# Editing a nanobody against ribosomal protein bS6

The target was the bacterial small ribosomal subunit protein bS6: MERKYEGCFLLRGDLSDDEVEKEADFIERSILNEGGNIVKKELWGRKTLAYPIKKMEEAVYYLFYFTAPPDAIARIEDHFRRKENILRYLILQRKKLPEGEEVNAGTKSQ

The starting nanobody, numbered sequentially like the target, was: QVQLQESGGGLVQPGGSLRLSCAASGTAIGLLVMGWYRQAPGKERELVASISIGGSTDYAESVEGRFTISRDNVKNTLYLQMNSLKPEDTAMYYCRDLLFGSWGQGTQVTVSS

Predicted complex (target, then binder):
């Protein structure tokens, strides 16, 4: 049974825009390869950190909304353990995702 | 470093309400994943409510429908509104930044006659 997840990823703040998108592609493929599906990706951009992480004073915040079987989460997270450009990540199960609207618009209550 | 300070605990009768506050400093609370945990005597800390960076919330089954987590990004403060309190809600309540791992020092909630 698939569950809904929100993943928050803090990428190194010194990455170029191209490098940020390469890491986002890696995160997406990691989710897809383990049987997940991407619902939405949100690039929030560079934000000041509360304290330096690996000497970074900023991180790029990238949010991923996805579905996956619950048993896939540990395998998805294993993809991220060795990625030096991912400073932090947190995956939380959620009841509702931003892109969970009904496909049959116009025939259903808003 | 993220610093967290809880307040608002106290003694309340069953069926009563309390609102807990957690003042955050060191970063904007809207850039954190925040949670409320509780620890009853002799038990492990348990997560009772969380709010993600995107603003989505989740609750333990034991408190769903009775507790509401929220945040005020202007005041940089996390809240837990606790309604319909039961004796089993008696615990030390902690706020936590789940992203960087900081804990507050806790505030005691006691529900008894």
């Amino acid at each position: 049974m698939e569950r809904k997840y929100e993943g928050c990823f803090l990428l190194r703040g010194d990455l170029s825009d191209d490098e940020v998108e390469k890491e986002a592609d890696f995160i997406e493929r990691s989710i897809l390869n383990e049987g997940g599906n991407i619902v939405k990706k949100e690039l929030w951009g560079r934000k000041t950190l509360a304290y330096p992480i690996k000497k970074m004073e900023e991180a790029v915040y990238y949010l991923f909304y996805f579905t996956a079987p619950p048993d896939a989460i540990a395998r998805i997270e294993d993809h991220f353990r060795r990625k030096e450009n991912i400073l932090r990540y947190l995956i939380l199960q959620r009841k509702k995702l931003p892109e969970g609207e009904e496909v049959n618009a116009g025939t259903k209550s808003q | 470093q993220v610093q967290l300070q809880e307040s608002g605990g106290g003694l309340v009768q069953p069926g009563g309400s309390l609102r807990l506050s957690c003042a955050a400093s060191g970063t904007a609370i809207g850039l954190l994943v925040m949670g409320w945990y509780r620890q009853a005597p002799g038990k492990e800390r348990e997560l009772v409510a969380s709010i993600s960076i995107g603003g989505s919330t989740d609750y333990a089954e034991s408190v769903e429908g009775r507790f509401t987590i929220s945040r005020d990004n202007v005041k940089n403060t996390l809240y837990l509104q606790m309604n319909s309190l039961k004796p089993e809600d008696t615990a030390m309540y902690y706020c936590r930044d789940l992203l960087f791992g900081s804990w507050g020092q806790g505030t005691q909630v006691t529900v008894s006659s």

All structures and outcomes here were computed by prediction, not measured in an experiment.

## Mutant 1: Gly30Ala and Ser56Asp

The binder's Gly30, in CDR1, only grazed the target's Trp44, while Ser56, in CDR2, hydrogen-bonded to the target's Glu6 and Arg94. Predicted affinity decreased, so the starting design was kept. Ala30 added little, and Asp56 lost the serine's bonds and put a negative charge beside Glu6, which probably repelled it.

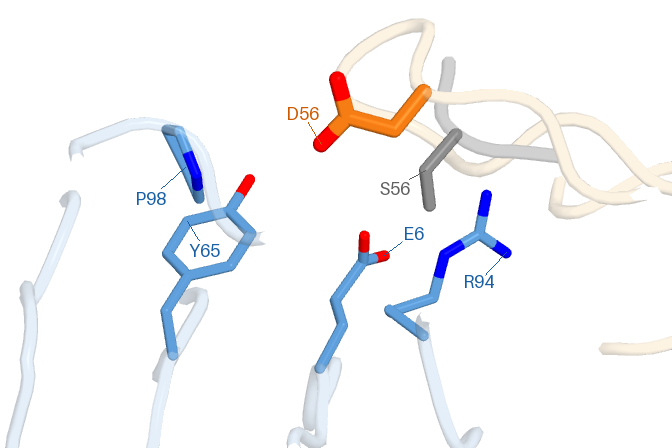
Ser56Asp near the target's Glu6 and Arg94, with the old side chain gray, the new one orange and target residues blue. These views use one predicted model apiece and draw its polar contacts as dashes; only those that persist from model to model count as bonds in the text.

## Mutant 2: Ser52Thr and Phe100Tyr

Ser52, in CDR2, hydrogen-bonded to the target's Glu6, and Phe100, in CDR3, lay against the target's Leu10, Leu49, Tyr51 and Ile53. Predicted affinity increased, making this the best design so far. Thr52 kept the bond and added packing against Glu6 and Arg94. Tyr100 still touched Tyr51 and now bonded to the backbone of the target's Ala50. Either edit could have helped.

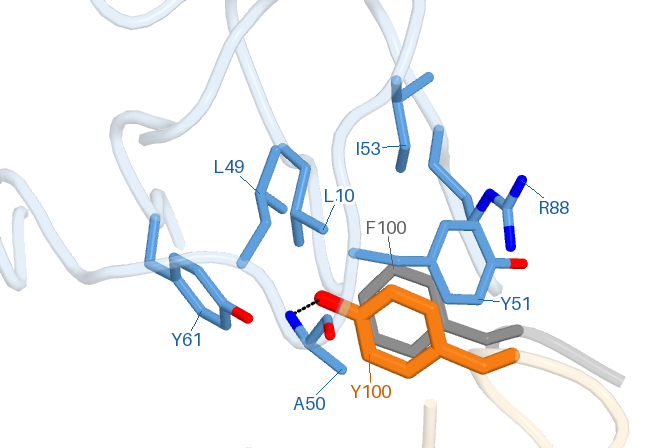
Phe100Tyr with the target's Leu49, Ala50 and Tyr51.

## Mutant 3: Thr27Asn and Ile53Thr

Thr27, in CDR1, rested on the target's Ala50, and the binder's Ile53, in CDR2, met the target's Cys8, Trp44 and Tyr61. The pair decreased predicted affinity and was dropped. Asn27 made no lasting contact, and Tyr100 lost its bond to Ala50. Thr53 kept its neighbors, but a polar side chain may suit this hydrophobic patch less well.

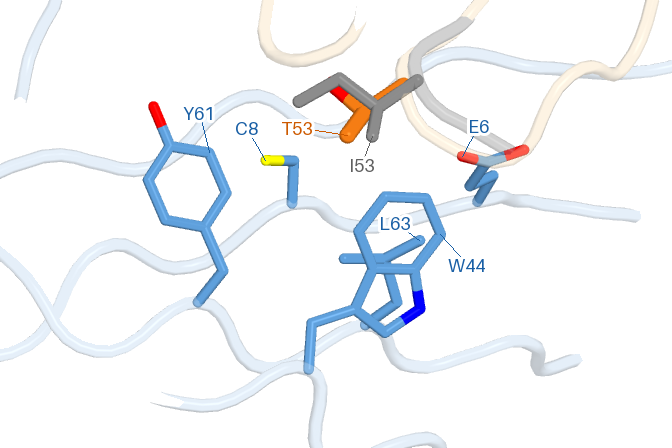
Ile53Thr among the target's Cys8, Trp44, Tyr61 and Leu63.

## Mutant 4: Ser50Tyr and Gly54Ser

In CDR2, Ser50 hydrogen-bonded to the target's Arg94, and the backbone of Gly54 to the target's Glu6. Predicted affinity increased, and both edits joined the best design so far. Tyr50 lay against Leu92 and Arg94 and bonded to the backbone of Gln93, while Ser54 touched Trp44. The binder's Asp58 also gained contacts with Arg94 and Lys95. Broader packing probably outweighed the lost hydrogen bonds.

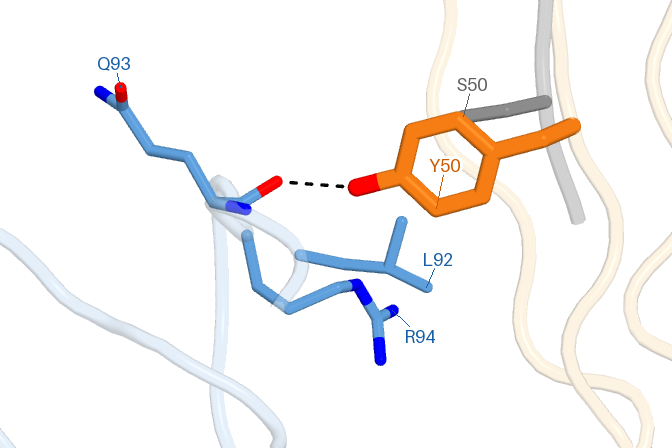
Ser50Tyr beside the target's Leu92, Gln93 and Arg94.

## Mutant 5: Leu31Phe and Val33Ile

In CDR1, Leu31 leaned on the target's Lys47 and bonded through its backbone to Tyr61, while Val33 touched the target's Leu90. A large decrease in predicted affinity followed, and neither edit was kept. Ile33 additionally reached Cys8 and Leu92, but Phe31 lost the Tyr61 bond, perhaps because its ring displaced the loop.

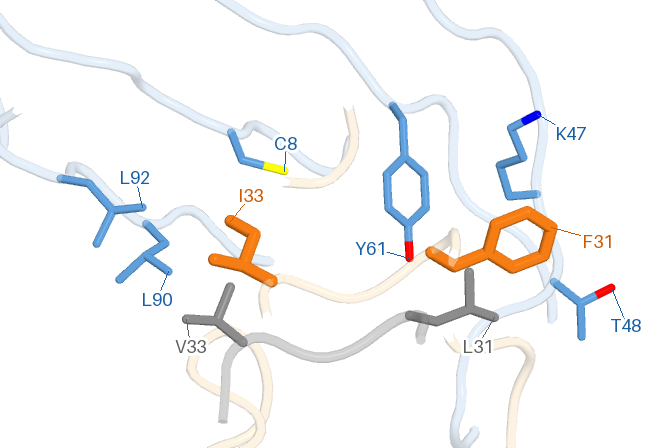
Leu31Phe and Val33Ile with the target's Lys47, Tyr61, Leu90 and Leu92.

## Mutant 6: Leu31Phe and Tyr100Phe

Leu31 engaged the target's Lys47 and Tyr61, and Tyr100 touched Tyr51 and bonded to the backbone of Ala50. Predicted affinity decreased sharply, leaving mutant 4 in place. Phe31 again lost the Tyr61 bond, and Phe100, lacking a hydroxyl, traded the Ala50 bond for packing against Leu10 and Leu49. Both losses plausibly mattered.

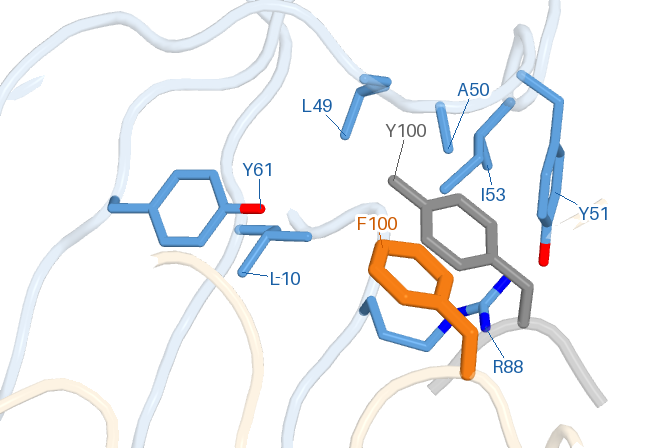
Tyr100Phe near the target's Leu10, Leu49, Ala50 and Tyr51.

## Mutant 7: Leu31Phe and Leu98Met

Leu31 contacted the target's Lys47 and Tyr61, whereas Leu98, in CDR3, only brushed Leu90 and Leu92. This mutant was discarded after a steep decrease in predicted affinity. Met98 remained peripheral, and Phe31 touched Tyr61 without the backbone bond. Since the same drop accompanied different partner edits, Phe31 was the likely cause.

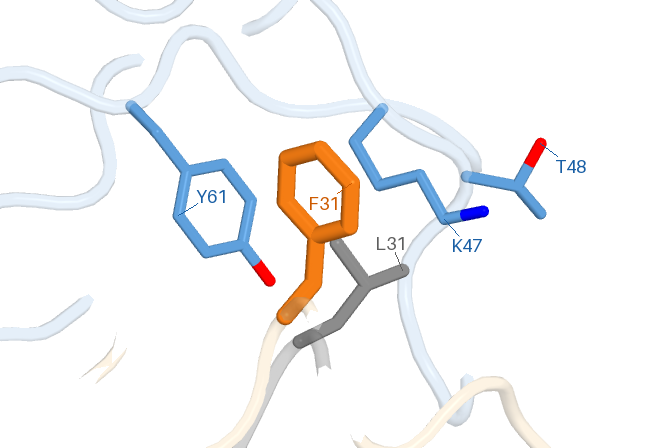
Leu31Phe beside the target's Lys47, Thr48 and Tyr61.

## Mutant 8: Ala28Pro and Tyr100Phe

Ala28, in CDR1, had no regular partner on the target, while Tyr100 engaged the target's Ala50 and Tyr51. Predicted affinity decreased, and the edits were set aside. Pro28 found no partner either. Phe100 touched the target's Leu10, Tyr51 and Ile53, but the missing Ala50 bond was the likelier explanation, although proline could also have strained CDR1.

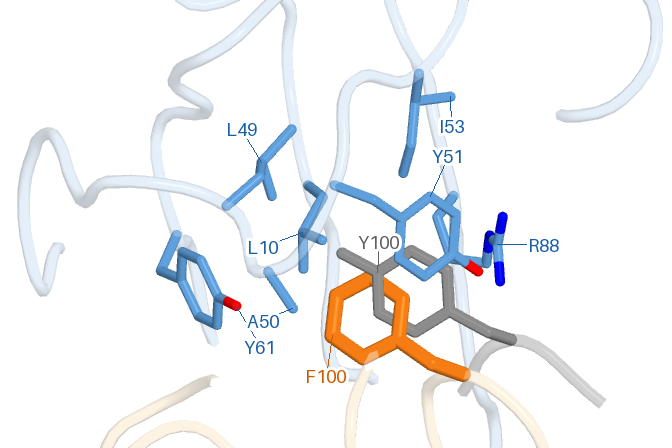
Tyr100Phe with the target's Leu10, Ala50, Tyr51 and Ile53.

## Mutant 9: Leu98Met and Tyr100Phe

Leu98 skimmed the target's Leu90 and Leu92, and Tyr100 held the backbone of Ala50. The result was decreased predicted affinity, so mutant 4 remained the best design so far. Met98 gained nothing. Phe100 spread across the target's Leu10, Leu49, Ala50, Tyr51 and Ile53, yet this wider contact apparently did not replace the hydrogen bond.

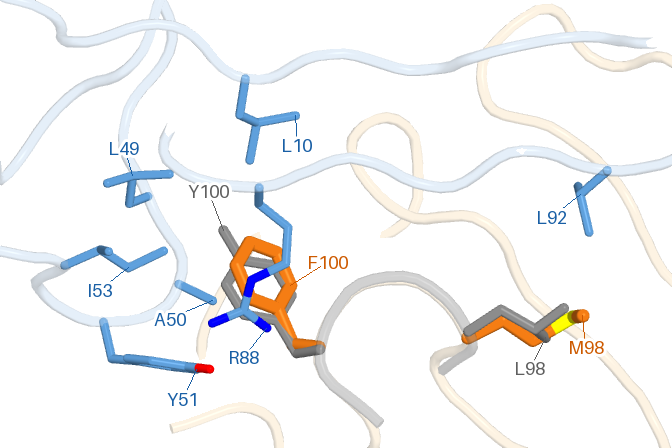
Tyr100Phe and Leu98Met with the target's Ala50, Tyr51 and Leu92.

## Mutant 10: Val33Ile and Tyr100Phe

Val33 sat against the target's Leu90, and Tyr100 against Ala50 and Tyr51. Predicted affinity decreased, and the pair was dropped. Ile33 extended to Cys8 and Leu92, while Phe100 again lacked the Ala50 bond. Every edit back to Phe100 had accompanied a decrease, suggesting that the tyrosine hydroxyl was valuable.

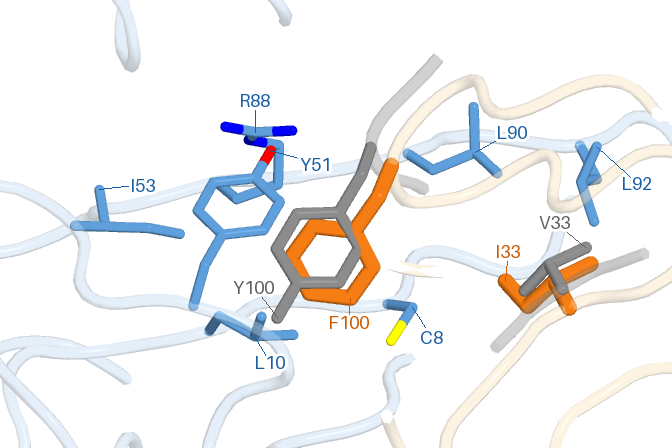
Tyr100Phe and Val33Ile with the target's Cys8, Tyr51, Leu90 and Leu92.

## Mutant 11: Tyr50Leu and Ile53Lys

Tyr50 contacted the target's Leu92, Gln93 and Arg94, and the binder's Ile53 nestled against Trp44 and Tyr61. Predicted affinity decreased greatly, and both edits were rejected. Leu50 retained only Arg94, and Lys53 only Tyr61. Losing a broad ring and placing a charge on a hydrophobic patch were both plausible costs.

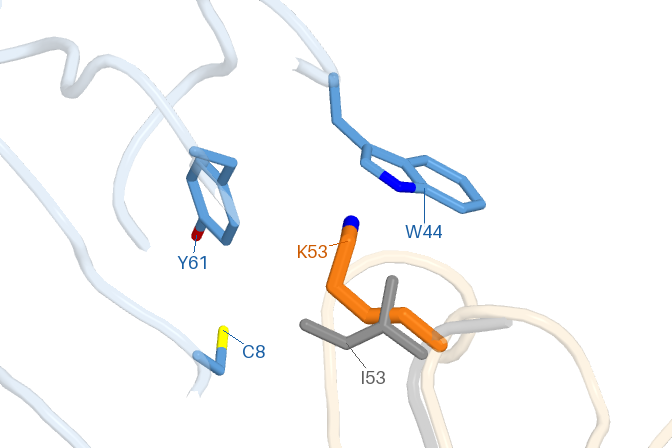
Ile53Lys facing the target's Cys8, Trp44 and Tyr61.

## Mutant 12: Leu31Ile and Leu98Val

Leu31 met the target's Lys47 and Tyr61, while Leu98 lay at the edge of Leu90 and Leu92. With predicted affinity decreased, neither edit was carried forward. Val98 settled against Leu90, but Ile31 lost Lys47 and the Tyr61 bond. Branching next to the backbone may have fitted poorly at position 31.

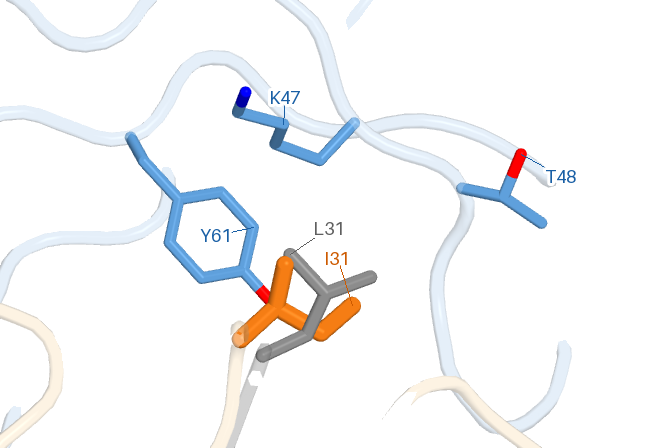
Leu31Ile near the target's Lys47, Thr48 and Tyr61.

## Mutant 13: Ile53Val and Ser56Ile

The binder's Ile53 touched the target's Trp44 and Tyr61, and Ser56 by now only grazed Arg94. The edits brought a large decrease in predicted affinity and were discarded. The shorter Val53 no longer reached Tyr61. Ile56 pressed against Arg94 and Pro98, possibly crowding the binder's Asp58, which lost its salt bridge to Arg94.

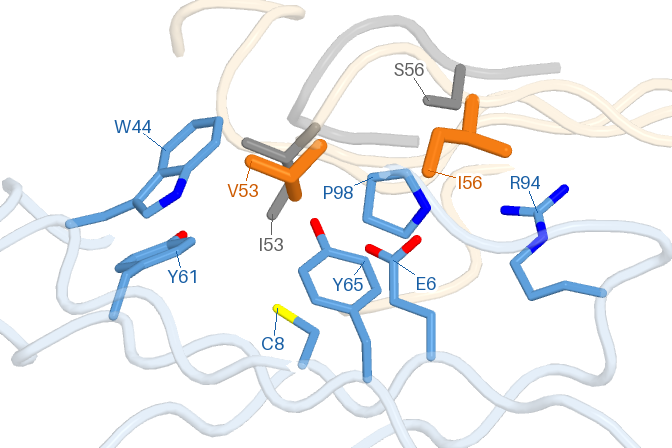
Ile53Val and Ser56Ile with the target's Trp44, Tyr61, Arg94 and Pro98.

## Mutant 14: Thr52Asn and Leu99Tyr

Thr52 rested on the target's Glu6, and Leu99, in CDR3, on Leu10, Tyr61 and Arg88. Predicted affinity decreased steeply, so mutant 4 stood. Asn52 bonded to Glu6 and Tyr65, and Tyr99 to the backbone of Leu10. These gains may have shifted the binder, since its Tyr50, Asp58 and Tyr59 lost polar links to the target's Gln93, Arg94 and Lys95.

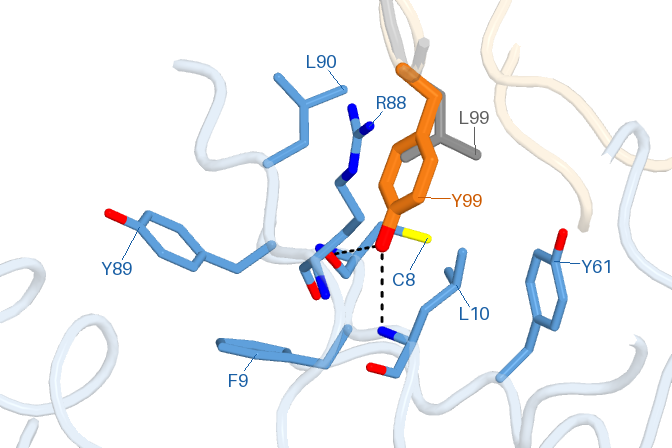
Leu99Tyr among the target's Cys8, Leu10, Arg88 and Leu90.

## Mutant 15: Thr52Trp and Ser56Gln

Thr52 touched the target's Glu6, and Ser56 lay just within reach of Arg94. Predicted affinity decreased, and the pair was not kept. Trp52 covered Glu6, Leu92 and Arg94, and Gln56 also leaned on Arg94. The contacts did not clearly explain the result, though the added bulk may have crowded CDR2.

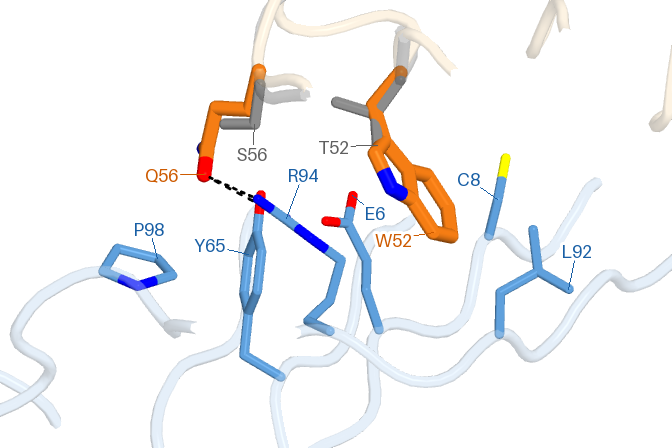
Thr52Trp and Ser56Gln around the target's Glu6, Leu92 and Arg94.

## Mutant 16: Leu31His and Tyr50Phe

Leu31 engaged the target's Lys47 and Tyr61, while Tyr50 covered Leu92 and Arg94 and bonded to the backbone of Gln93. Predicted affinity increased, and this became the best design so far. His31 preserved leucine's contacts and added a bond to the backbone of Thr48, which a phenylalanine ring cannot make. Phe50 kept its packing without the Gln93 bond, and the binder's Ser56 and Thr57 gained bonds to Arg94. The share of each edit remained uncertain.

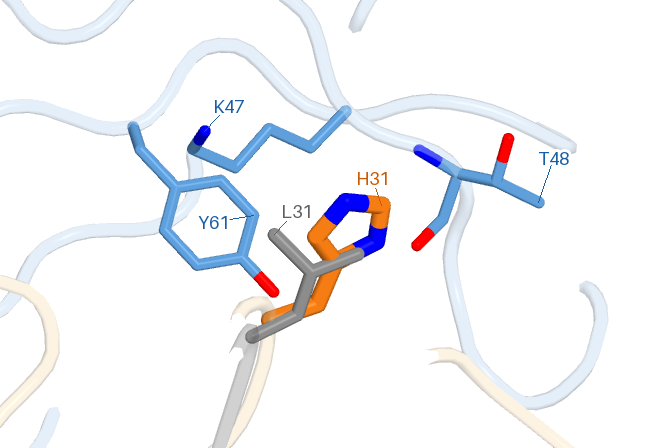
Leu31His beside the target's Lys47, Thr48 and Tyr61.

## Mutant 17: Thr27Glu and Ser56Glu

Thr27 sat on the target's Ala50, and Ser56 hydrogen-bonded to Arg94. A sharp decrease in predicted affinity ruled the pair out. Glu27 bonded to the backbone of Ala50, but His31 lost Thr48. Glu56 formed a salt bridge with Arg94 yet lay close to the target's Glu6, probably meeting the same repulsion as Asp56.

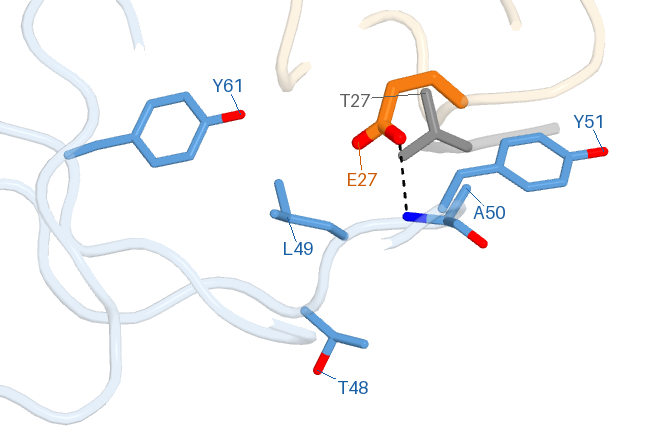
Thr27Glu near the target's Thr48, Leu49 and Ala50.

## Mutant 18: Thr27Pro and Asp58Trp

Thr27 touched the target's Ala50, while Asp58, in CDR2, formed a salt bridge with Arg94 and bonded to the backbone of Lys95. Predicted affinity decreased greatly, and mutant 16 was retained. The complex could not be modelled reliably, so the new contacts were unknown. Tryptophan cannot make that salt bridge, and proline may have distorted CDR1.

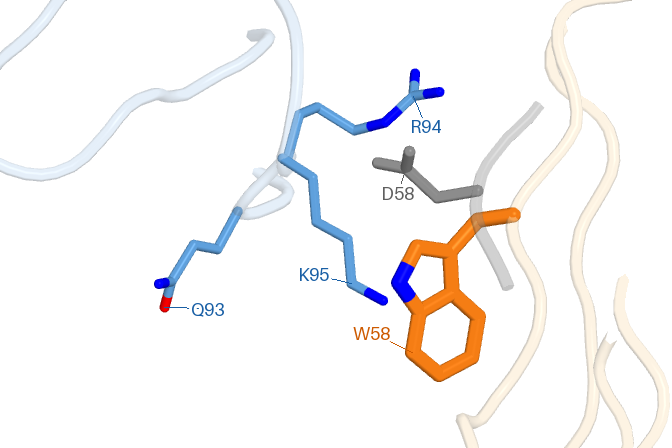
Asp58Trp with the target's Gln93, Arg94 and Lys95.

## Mutant 19: Thr27Phe and Thr57Tyr

Thr27 lay against the target's Ala50, and Thr57, in CDR2, bonded through its backbone to Arg94. Predicted affinity decreased sharply, and both edits were dropped. Phe27 spread over Thr48, Leu49 and Ala50, apparently displacing His31 from Lys47 and Thr48. Tyr57 lost the bond to Arg94, which may also have contributed.

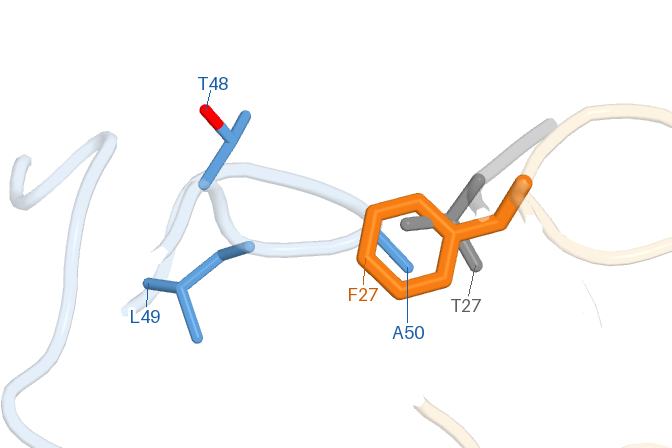
Thr27Phe against the target's Thr48, Leu49 and Ala50.

## The best design and what bS6 wants

Mutant 16 was the best overall, with a confidently modelled interface and a large increase in predicted affinity over the start. It carried Leu31His, Ser50Phe, Ser52Thr, Gly54Ser and Phe100Tyr.

Its sequence was: QVQLQESGGGLVQPGGSLRLSCAASGTAIGHLVMGWYRQAPGKERELVAFITISGSTDYAESVEGRFTISRDNVKNTLYLQMNSLKPEDTAMYYCRDLLYGSWGQGTQVTVSS

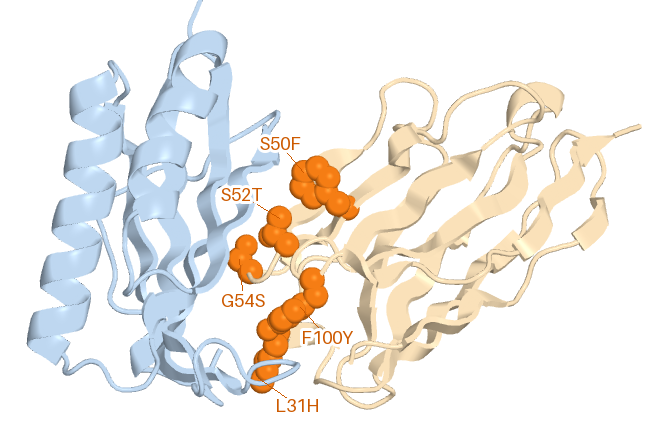
The whole complex, with the target pale blue, the binder pale orange and side chains that differ from the start as orange spheres.

Because edits came in pairs, preferences at single positions are inferences. The predictions favor side chains that both pack and hydrogen-bond to the backbone of the target's Thr48 to Tyr51 stretch, namely the binder's His31 and Tyr100. On the neighboring strands, they favor hydrophobic side chains: the binder's Ile53 against Trp44, Tyr61 and Leu63, Val33 and Leu99 against Leu90, and an aromatic ring at position 50 over Leu92 and Arg94.

Around the target's Glu6, Arg94 and Lys95, the predictions favor small polar residues at binder positions 52, 56 and 57, with Asp58 and the framework's Glu64 supplying salt bridges. They disfavor acidic or bulky residues at 56, shorter or charged ones at 53, phenylalanine at 31 or 100, and replacing Thr27. Extra contacts were generally not favored when they came at the expense of existing hydrogen bonds and salt bridges.